# Redesigning a nanobody against a bacterial nucleotidyltransferase domain

The starting design was a 113-residue nanobody directed at a bacterial polymerase beta nucleotidyltransferase domain-containing protein. All structures and outcomes described here were computed, and none was tested experimentally.

Target sequence: MGAVDTAIENRARAAVKVLSRFGAVRAAYLFGSHVEGAPDEWSDIDVAVFMEGIEEWDIHQHVAAMALVMAKVGSDVETHLFPVSSLDNPPRASFAQYILRHGIRIFEQQ

Starting nanobody: QVQLQESGGGLVQAGGSLRLSCAASGNRVGLQLLGWYRQAPGKEREFVAAITYSGRTHYADSVKGRFTISRDNAKNTVYLQMNSLKPEDTAVYYCASMNLEYWGQGTQVTVSS

Folding the sequences together gives this model.
């Protein structure tokens, strides 16, 4: 049934929308307890966000982005920023590859 | 621009334990998702464990139940407690920024039979 999963996906998509203010988001995936385990209602939401330019962010850009996600979406959504190269060419046996194989894609740029 | 410095490697007998440490600094995006890879001679790198800033953990199947990853966010330090070590765990262990794919110089772990 998708009601609980739909709410989790909608909150993850809200985080993507916030992050889109800071740069181009190419894709986003859910991972962690909501995907791998048996989550309860208090389980945090882990979102891998593949976006352009993040390896060049300074501390001010990073803090601003994370603060806005927390303010607009909630402190229980944790976004993890990945470079686009990890989406296009995930290193073998990397955590990015694991996410792409086992995570739930909730956003993709057309 | 993530700096990662591993320590705690060494020689240990099978069934023994070691605790690895990793001091991390630099780009804050790269400090959010930290973990360990390992690479044995002549083999490809393999994922060992990852930990999120909030403390959620992920493990390779080959180490589940034996290894525990943890972090101290005040010190930006990541730990890998390795118990019930096997000769197959012999490798260079690299602390890594798992999302930006920076990794340290590595620390050798050798498990003798």
């Amino acid at each position: 049934m998708g009601a609980v999963d739909t709410a989790i996906e909608n909150r993850a998509r809200a985080a993507v929308k916030v992050l889109s203010r800071f740069g181009a988001v190419r894709a986003a995936y859910l991972f962690g307890s909501h995907v791998e385990g048996a989550p309860d209602e208090w389980s945090d939401i882990d979102v891998a966000v593949f976006m352009e330019g993040i390896e060049e962010w300074d501390i001010h850009q990073h803090v601003a982005a994370m603060a806005l996600v927390m303010a607009k979406v909630g402190s229980d959504v944790e976004t993890h920023l990945f470079p686009v190269s990890s989406l296009d060419n995930p290193p073998r046996a990397s955590f990015a590859q694991y996410i792409l194989r086992h995570g739930i894609r909730i956003f993709e740029q057309q | 621009q993530v700096q990662l410095q591993e320590s705690g490697g060494g020689l240990v007998q099978a069934g023994g334990s070691l605790r690895l440490s990793c001091a991390a600094s630099g780009n804050r995006v790269g400090l959010q998702l930290l973990g360990w890879y390992r690479q044995a001679p002549g083999k490809e790198r393999e994922f060992v464990a990852a930990i999120t800033y909030s403390g959620r953990t992920h493990y390779a199947d080959s180490v589940k139940g034996r290894f525990t990853i943890s972090r101290d966010n005040a010190k930006n330090t990541v730990y890998l407690q390795m118990n019930s070590l096997k000769p197959e765990d012999t490798a260079v262990y690299y602390c890594a920024s798992m999302n930006l794919e920076y990794w340290g110089q590595g620390t050798q772990v050798t498990v003798s039979s």

Residues are numbered sequentially along each chain, without antibody numbering conventions. Target residues are labelled as such, and all others belong to the nanobody.

CDR1 lay against target I59 and H62, both in a helix. CDR2 faced the acidic target residues D44, D46 and E78, while CDR3 met the target strand running from L81 to P83. All three loops and framework F47 converged on target F95, and framework E44 paired with target R92.

Each trial modified the best design so far, called the template.

## Trial 1: R28Y+L33A+H58F+N99R

R28 had touched target I59 and H62, L33 target F82 and F95, and H58 target F31 and F95. N99 had hydrogen-bonded to the backbone of target L81. With these changes, the predicted hold on the target loosened greatly. No reliable pose emerged, so the loss could not be traced to any one position.

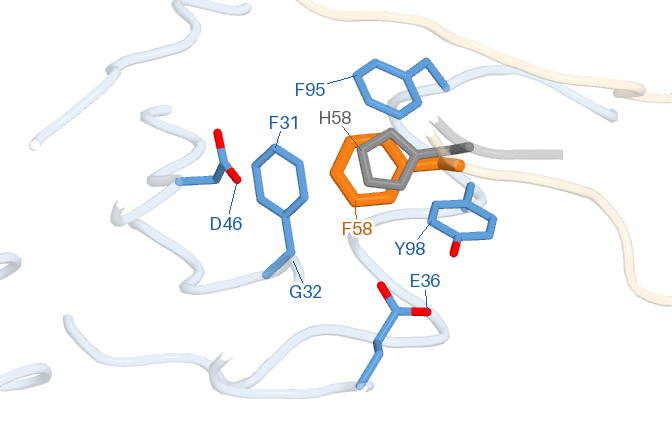
H58F near target F31, F95 and Y98, with the old side chain gray, the new one orange and target residues blue. Here and below, any dashes link polar atoms that lie close in one sampled model; the text goes by what most predictions agree on, which may be fewer bonds.

## Trial 2: Q32L+Y53T+R56Q+M98Q

Q32 had rested on target H62 and M98 on target F95. The backbone of Y53 had bonded to target E78, and R56 had formed salt bridges with target D44, D46 and E78. Versus the template, the variant was predicted to bind far worse. Its placement was uncertain, though removing the charge that faced the acidic cluster may have contributed.

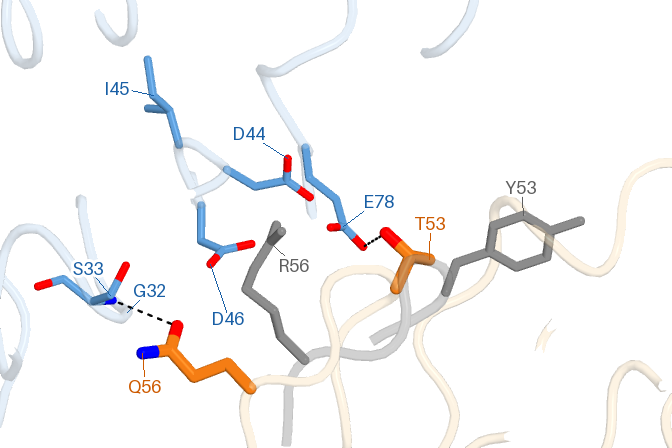
R56Q and Y53T near target D44, D46 and E78.

## Trial 3: R28A+L33I+S54D+R56K

Besides R28, L33 and R56, this trial altered S54, which had hydrogen-bonded to target E78 through both backbone and side chain. Per the model, the set probably lowered affinity sharply.

A28 and I33 preserved the earlier packing, but K56 bridged only to target D46, and Y53 lost its backbone bond. D54 placed a negative charge beside target D44 and E78, so repulsion was a plausible contributor.

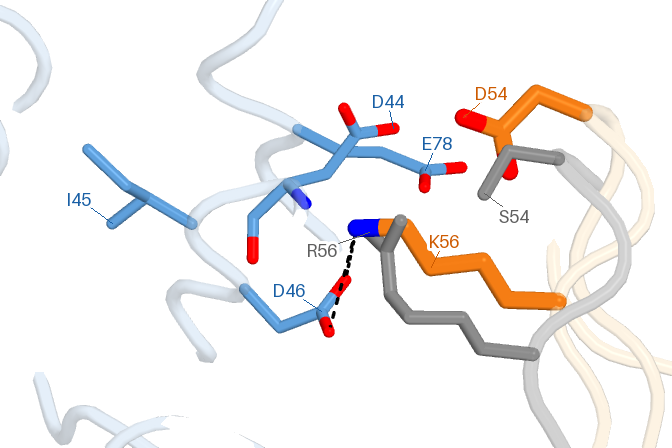
R56K and S54D beside target D44, D46 and E78.

## Trial 4: R56W+N99D

R56 had supplied the salt bridges to the acidic cluster, and N99 the bond to target L81. The pair was expected to weaken the complex.

W56 lay against target F31, G32, S33, F95 and Y98. D99 still touched target F82 but lost the hydrogen bond, as might be expected of a carboxylate that cannot donate one. The new aromatic packing apparently did not repay the lost polar contacts.

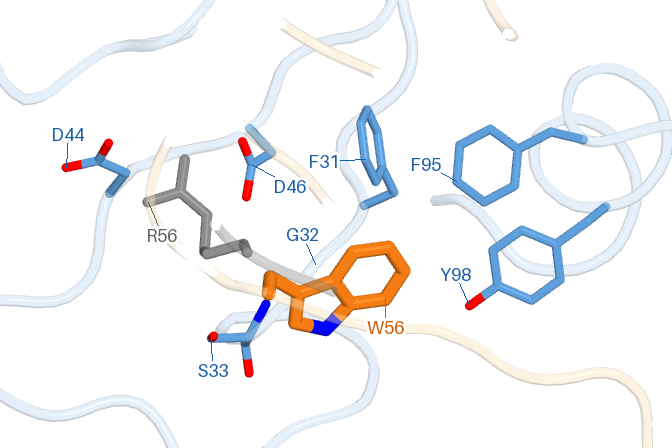
R56W among target F31, S33, D46, F95 and Y98.

## Trial 5: R28K+V29T+Y53L+L100I

V29 had packed against target W57, H62 and L81, and L100 against target P83. R28 had lain on the helix and Y53 beside target E78. Predicted binding stayed about level.

K28 kept the contacts of arginine, and T29 hydrogen-bonded to target H62, while L53 and I100 only grazed the target. Small gains and losses may have cancelled.

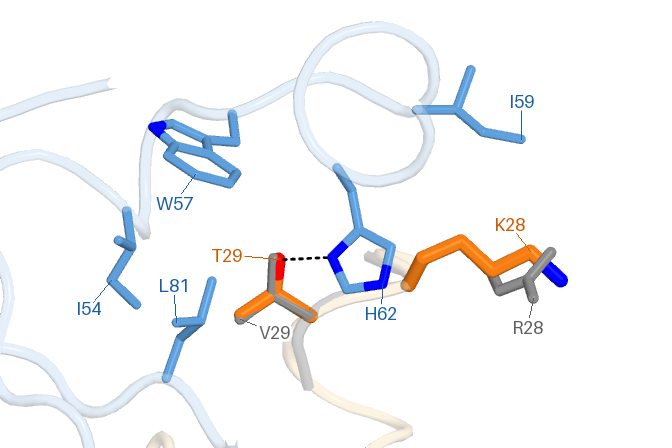
V29T and R28K near target I59, H62 and L81.

## Trial 6: R56L

This single change replaced the arginine that bridged target D44, D46 and E78. With leucine there, the modelled grip became far looser, and no dependable pose was found. Leucine offers carboxylates neither charge nor hydrogen bonds, which suggested that this pocket favored a polar partner.

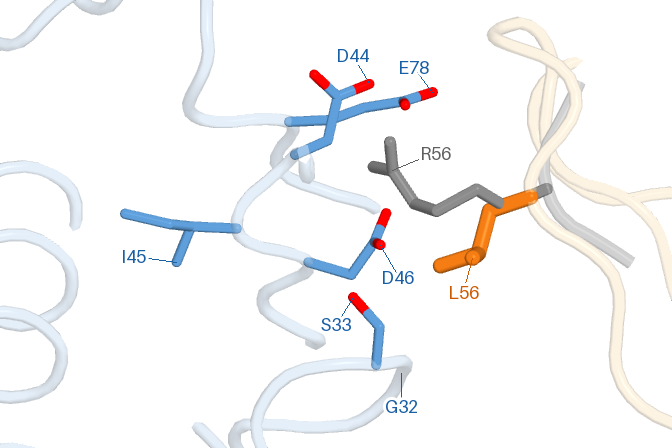
R56L facing target D44, D46 and E78.

## Trial 7: Y53W

Y53 had engaged target E78 through its backbone. Compared with the template, Y53W was predicted to bind about equally well. Tryptophan retained that bond, which does not involve the ring.

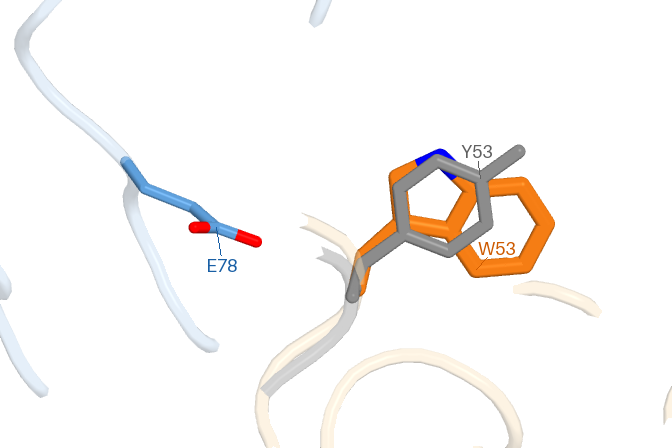
Y53W beside target E78.

## Trial 8: N27D+V29A+N99H+L100E

N27 and N99 had bonded to the backbones of target E55 and L81, respectively, while V29 and L100 had provided nonpolar packing. According to the model, these changes probably reduced affinity greatly. The complex could not be placed with confidence. Losing both amides and much of that nonpolar surface was one possible cause.

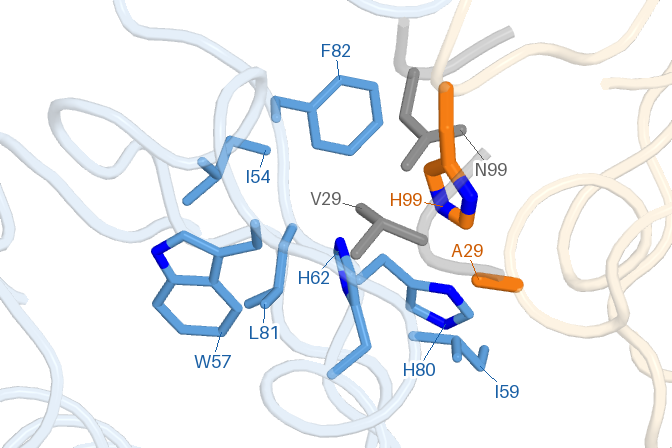
N99H and V29A near target H62, L81 and F82.

## Trial 9: Y53N

The tyrosine whose backbone met target E78 became a small polar residue. Y53N was expected to leave the complex about as stable as before. The backbone bond again survived, reinforcing the view that this side chain mattered little.

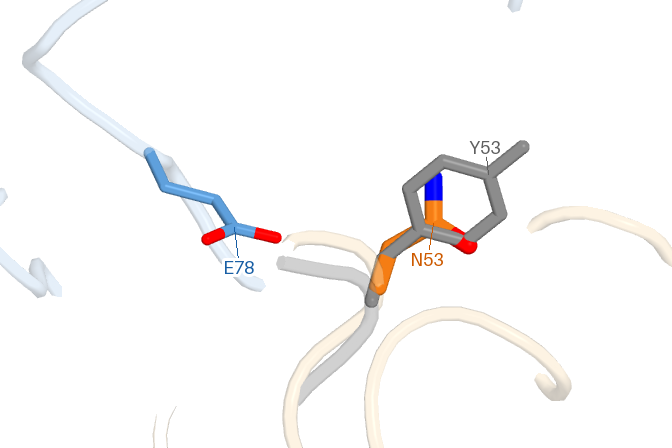
Y53N beside target E78.

## Trial 10: N27D+V29I+L33I+N99F

The same two backbone-binding asparagines were replaced, along with V29 at target H62 and L33 at target F82 and F95. Predicted binding fell steeply, and no pose was trustworthy. Phenylalanine cannot reproduce the side-chain hydrogen bond of N99, but its share of the loss was not isolated.

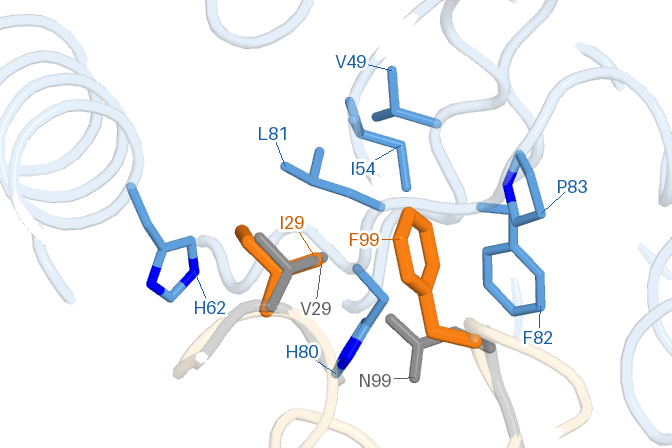
V29I and N99F near target H62, L81 and F82, with the variant laid onto the earlier design's pose.

## Trial 11: A50F+R56K+M98W+N99L

A50 and M98 had both touched target F95, while R56 and N99 had made their polar contacts. With this set, the computed hold slackened greatly. No credible pose remained to inspect. Two large rings may have crowded target F95, although either other change could also have been responsible.

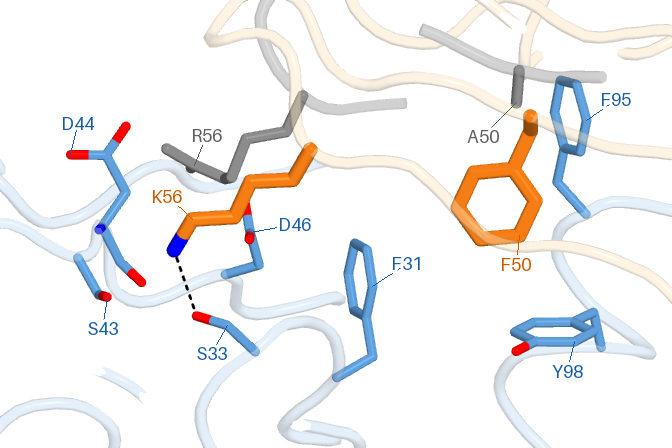
R56K and A50F near target D44, D46, F31 and F95.

## Trial 12: N27F+R28K

N27 had bonded to the backbone of target E55, and R28 had leaned on target I59 and H62. Against the template, the pair was predicted to bind about as well.

The pose shifted. F27 packed on target I59 and K28 had no lasting contact. V29 and Q32 left target H62, while L31 reached target V63. CDR1 seemed able to sit on this helix in more than one way.

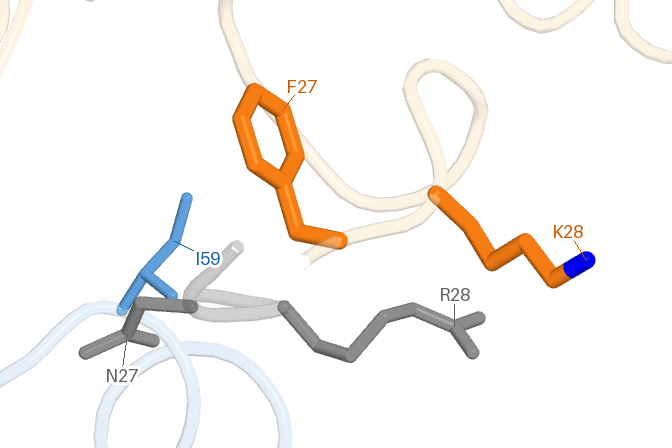
N27F and R28K near target I59, with the old binder laid onto the new pose.

## Trial 13: R28S+V29L

Both original residues had packed against target H62 and nearby side chains. The model indicated that this pair probably made little difference to affinity. S28 hydrogen-bonded to target H62, as did the backbone of L29, whose side chain touched target I54, H62 and L81. One set of contacts had apparently replaced another of similar worth.

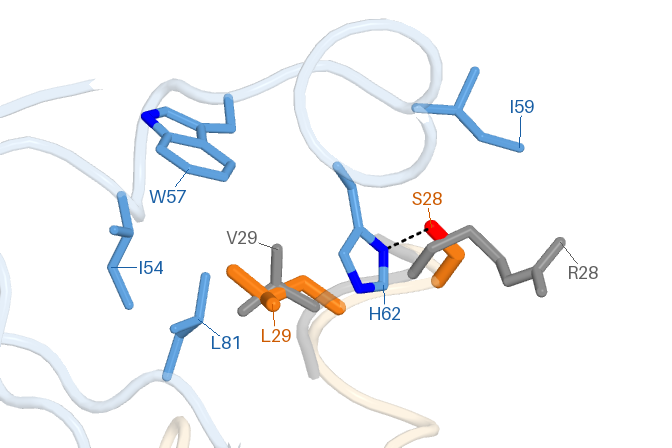
V29L and R28S near target I54, H62 and L81.

## Trial 14: G30Y+Q32R+Y53W+S54G

G30 had made no persistent contact, Q32 had touched target H62, and Y53 and S54 had bonded to target E78. The combination was expected to strengthen the complex, and it became the new template.

Y30 now packed on target H62, while R32 reached target M66 and formed a salt bridge with target E78. W53 and G54 kept their backbone bonds, so the serine hydroxyl was dispensable here. Because Y53W alone had been neutral, the added CDR1 contacts were an attractive explanation, though unproven.

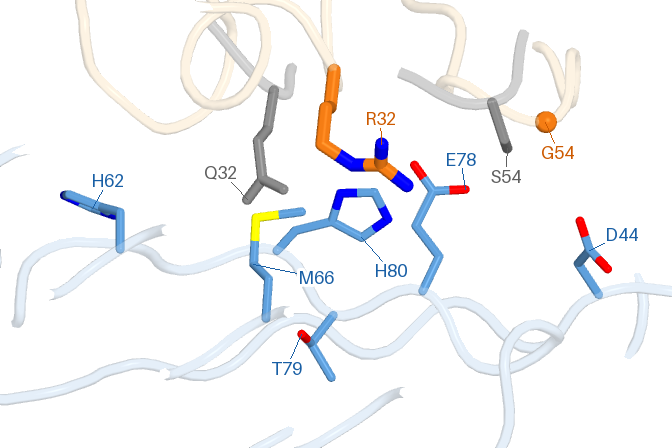
Q32R and S54G near target H62, M66 and E78.

## Trial 15: N99L+L100M

In the new template, N99 still bonded to target L81 and packed on target F82, whereas L100 only brushed target I54 and L81. Predicted binding dropped sharply, leaving no reliable pose. Since L100 touched so little, the missing amide was the likelier cause. Every variant lacking N99 had fared worse, although each carried other changes.

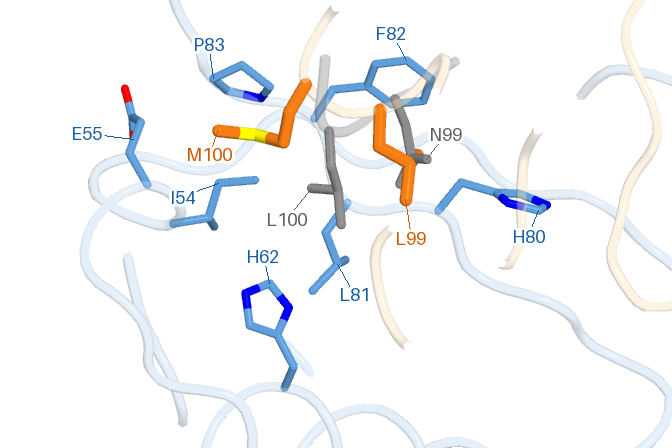
N99L and L100M near target I54, L81 and F82.

## Trial 16: H58N

H58 had been lying against target F31, F95 and Y98. With H58N, the predicted hold tightened, and the change was carried forward. Asparagine kept the contacts with target F95 and Y98 but no longer reached target F31. A smaller side chain may have fitted these rings more comfortably, but the contacts alone did not explain the gain.

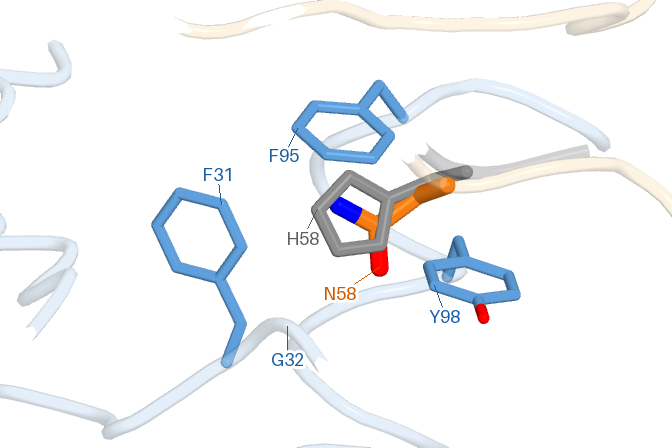
H58N beside target F31, F95 and Y98.

## Trial 17: R56S+E101R

R56 still bridged the acidic cluster, and E101 lightly touched target P83 and S86. Versus the template, the pair was predicted to bind better, and both changes were kept.

S56 hydrogen-bonded to target S33 and D46, and L33 and T52 gained contact with target F31. R101 had no stable partner. Position 56 therefore did not need a positive charge in this setting. A compact hydrogen bonder may have let CDR2 settle closer, although R101 could also have helped by offsetting the target's negative charge.

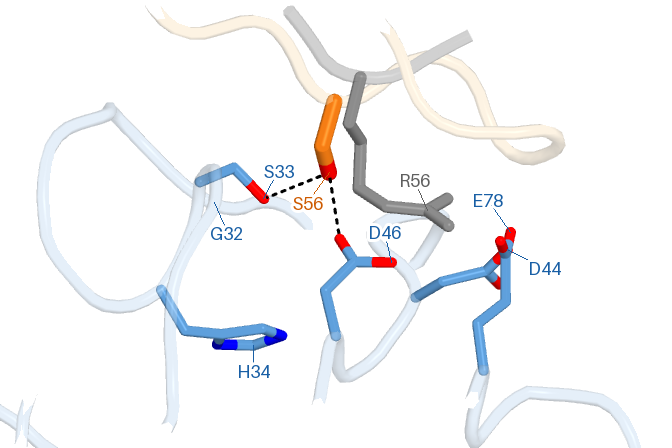
R56S near target S33, D44 and D46.

## Trial 18: A50R+S56A

A50 had packed on target F95, and S56 had bonded to target S33 and D46. Per the model, the pair probably lowered affinity substantially.

R50 touched target F31 and F95 and formed a salt bridge with target E36. R32 also regained its bridge to target E78, which had lapsed in the template. However, A56 made only glancing contacts, and N58 left target F95 while bonding to target Y98. The lost hydroxyl, crowding by arginine, or both may have outweighed the new salt bridges.

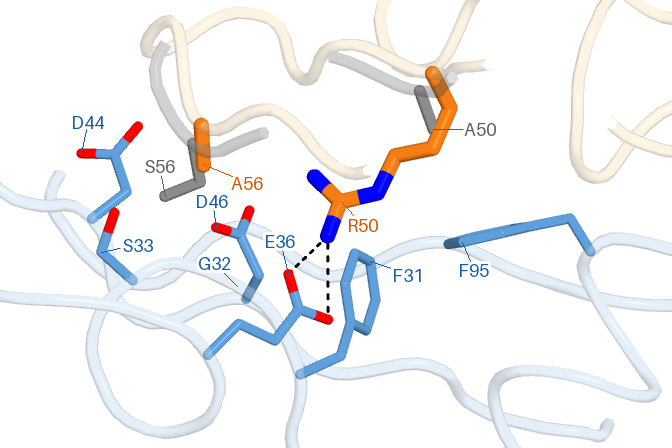
S56A and A50R near target S33, E36, D46 and F95.

## Trial 19: G54S+N58D+N99Q+L100Y

G54 had bonded to target E78, N58 had packed on target F95 and Y98, N99 had bonded to target L81, and L100 had made little contact. The set was expected to weaken the complex greatly, and its pose was unresolved. A charge against the aromatic patch or an overlong amide at position 99 might have been responsible.

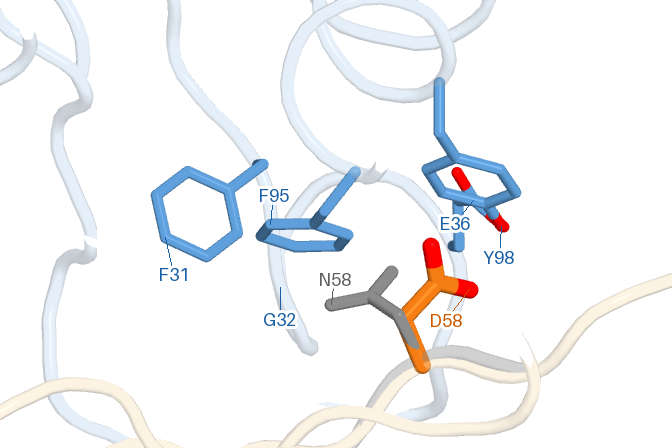
N58D near target F31, F95 and Y98, with the variant laid onto the earlier design's pose.

## The final design

The best design came from trial 17 and carried G30Y+Q32R+Y53W+S54G+R56S+H58N+E101R. It was predicted to bind far better than the start, with a confidently modelled interface.

Final nanobody: QVQLQESGGGLVQAGGSLRLSCAASGNRVYLRLLGWYRQAPGKEREFVAAITWGGSTNYADSVKGRFTISRDNAKNTVYLQMNSLKPEDTAVYYCASMNLRYWGQGTQVTVSS

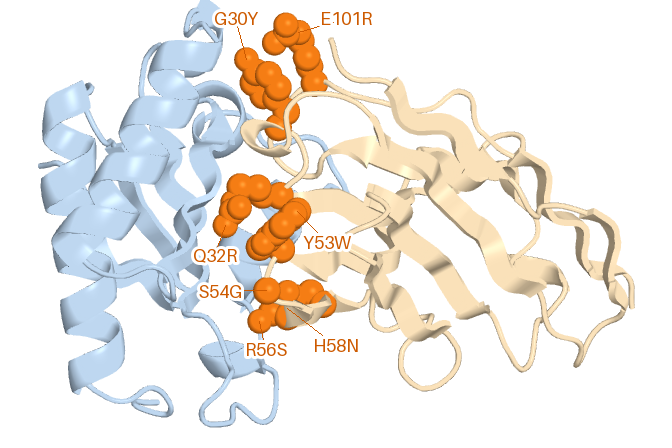
The final complex, with the target pale blue, the binder pale orange and side chains that differ from the start shown as orange spheres.

## What the target wants

The predictions favored enclosing target F95 with the nonpolar L33, F47, A50 and M98, alongside a small, neutral asparagine at position 58. Framework Y37 and E44 extended this surface to target S94 and R92. On the helix, the best design used V29, an aromatic residue at position 30 and the long side chain of R32 to cover target H62, V63 and M66.

Polar contacts were favored elsewhere: N99 to the backbone of target L81, the backbone of positions 53 and 54 to target E78, and serine at position 56 to target S33 and D46. Positions 27, 28 and 53 tolerated varied side chains.

The clearest thing to avoid was a nonpolar residue at position 56. On the weaker evidence of combined changes, the predictions also disfavored replacing N99, enlarging A50 and placing an acid at position 54 beside the target's carboxylates.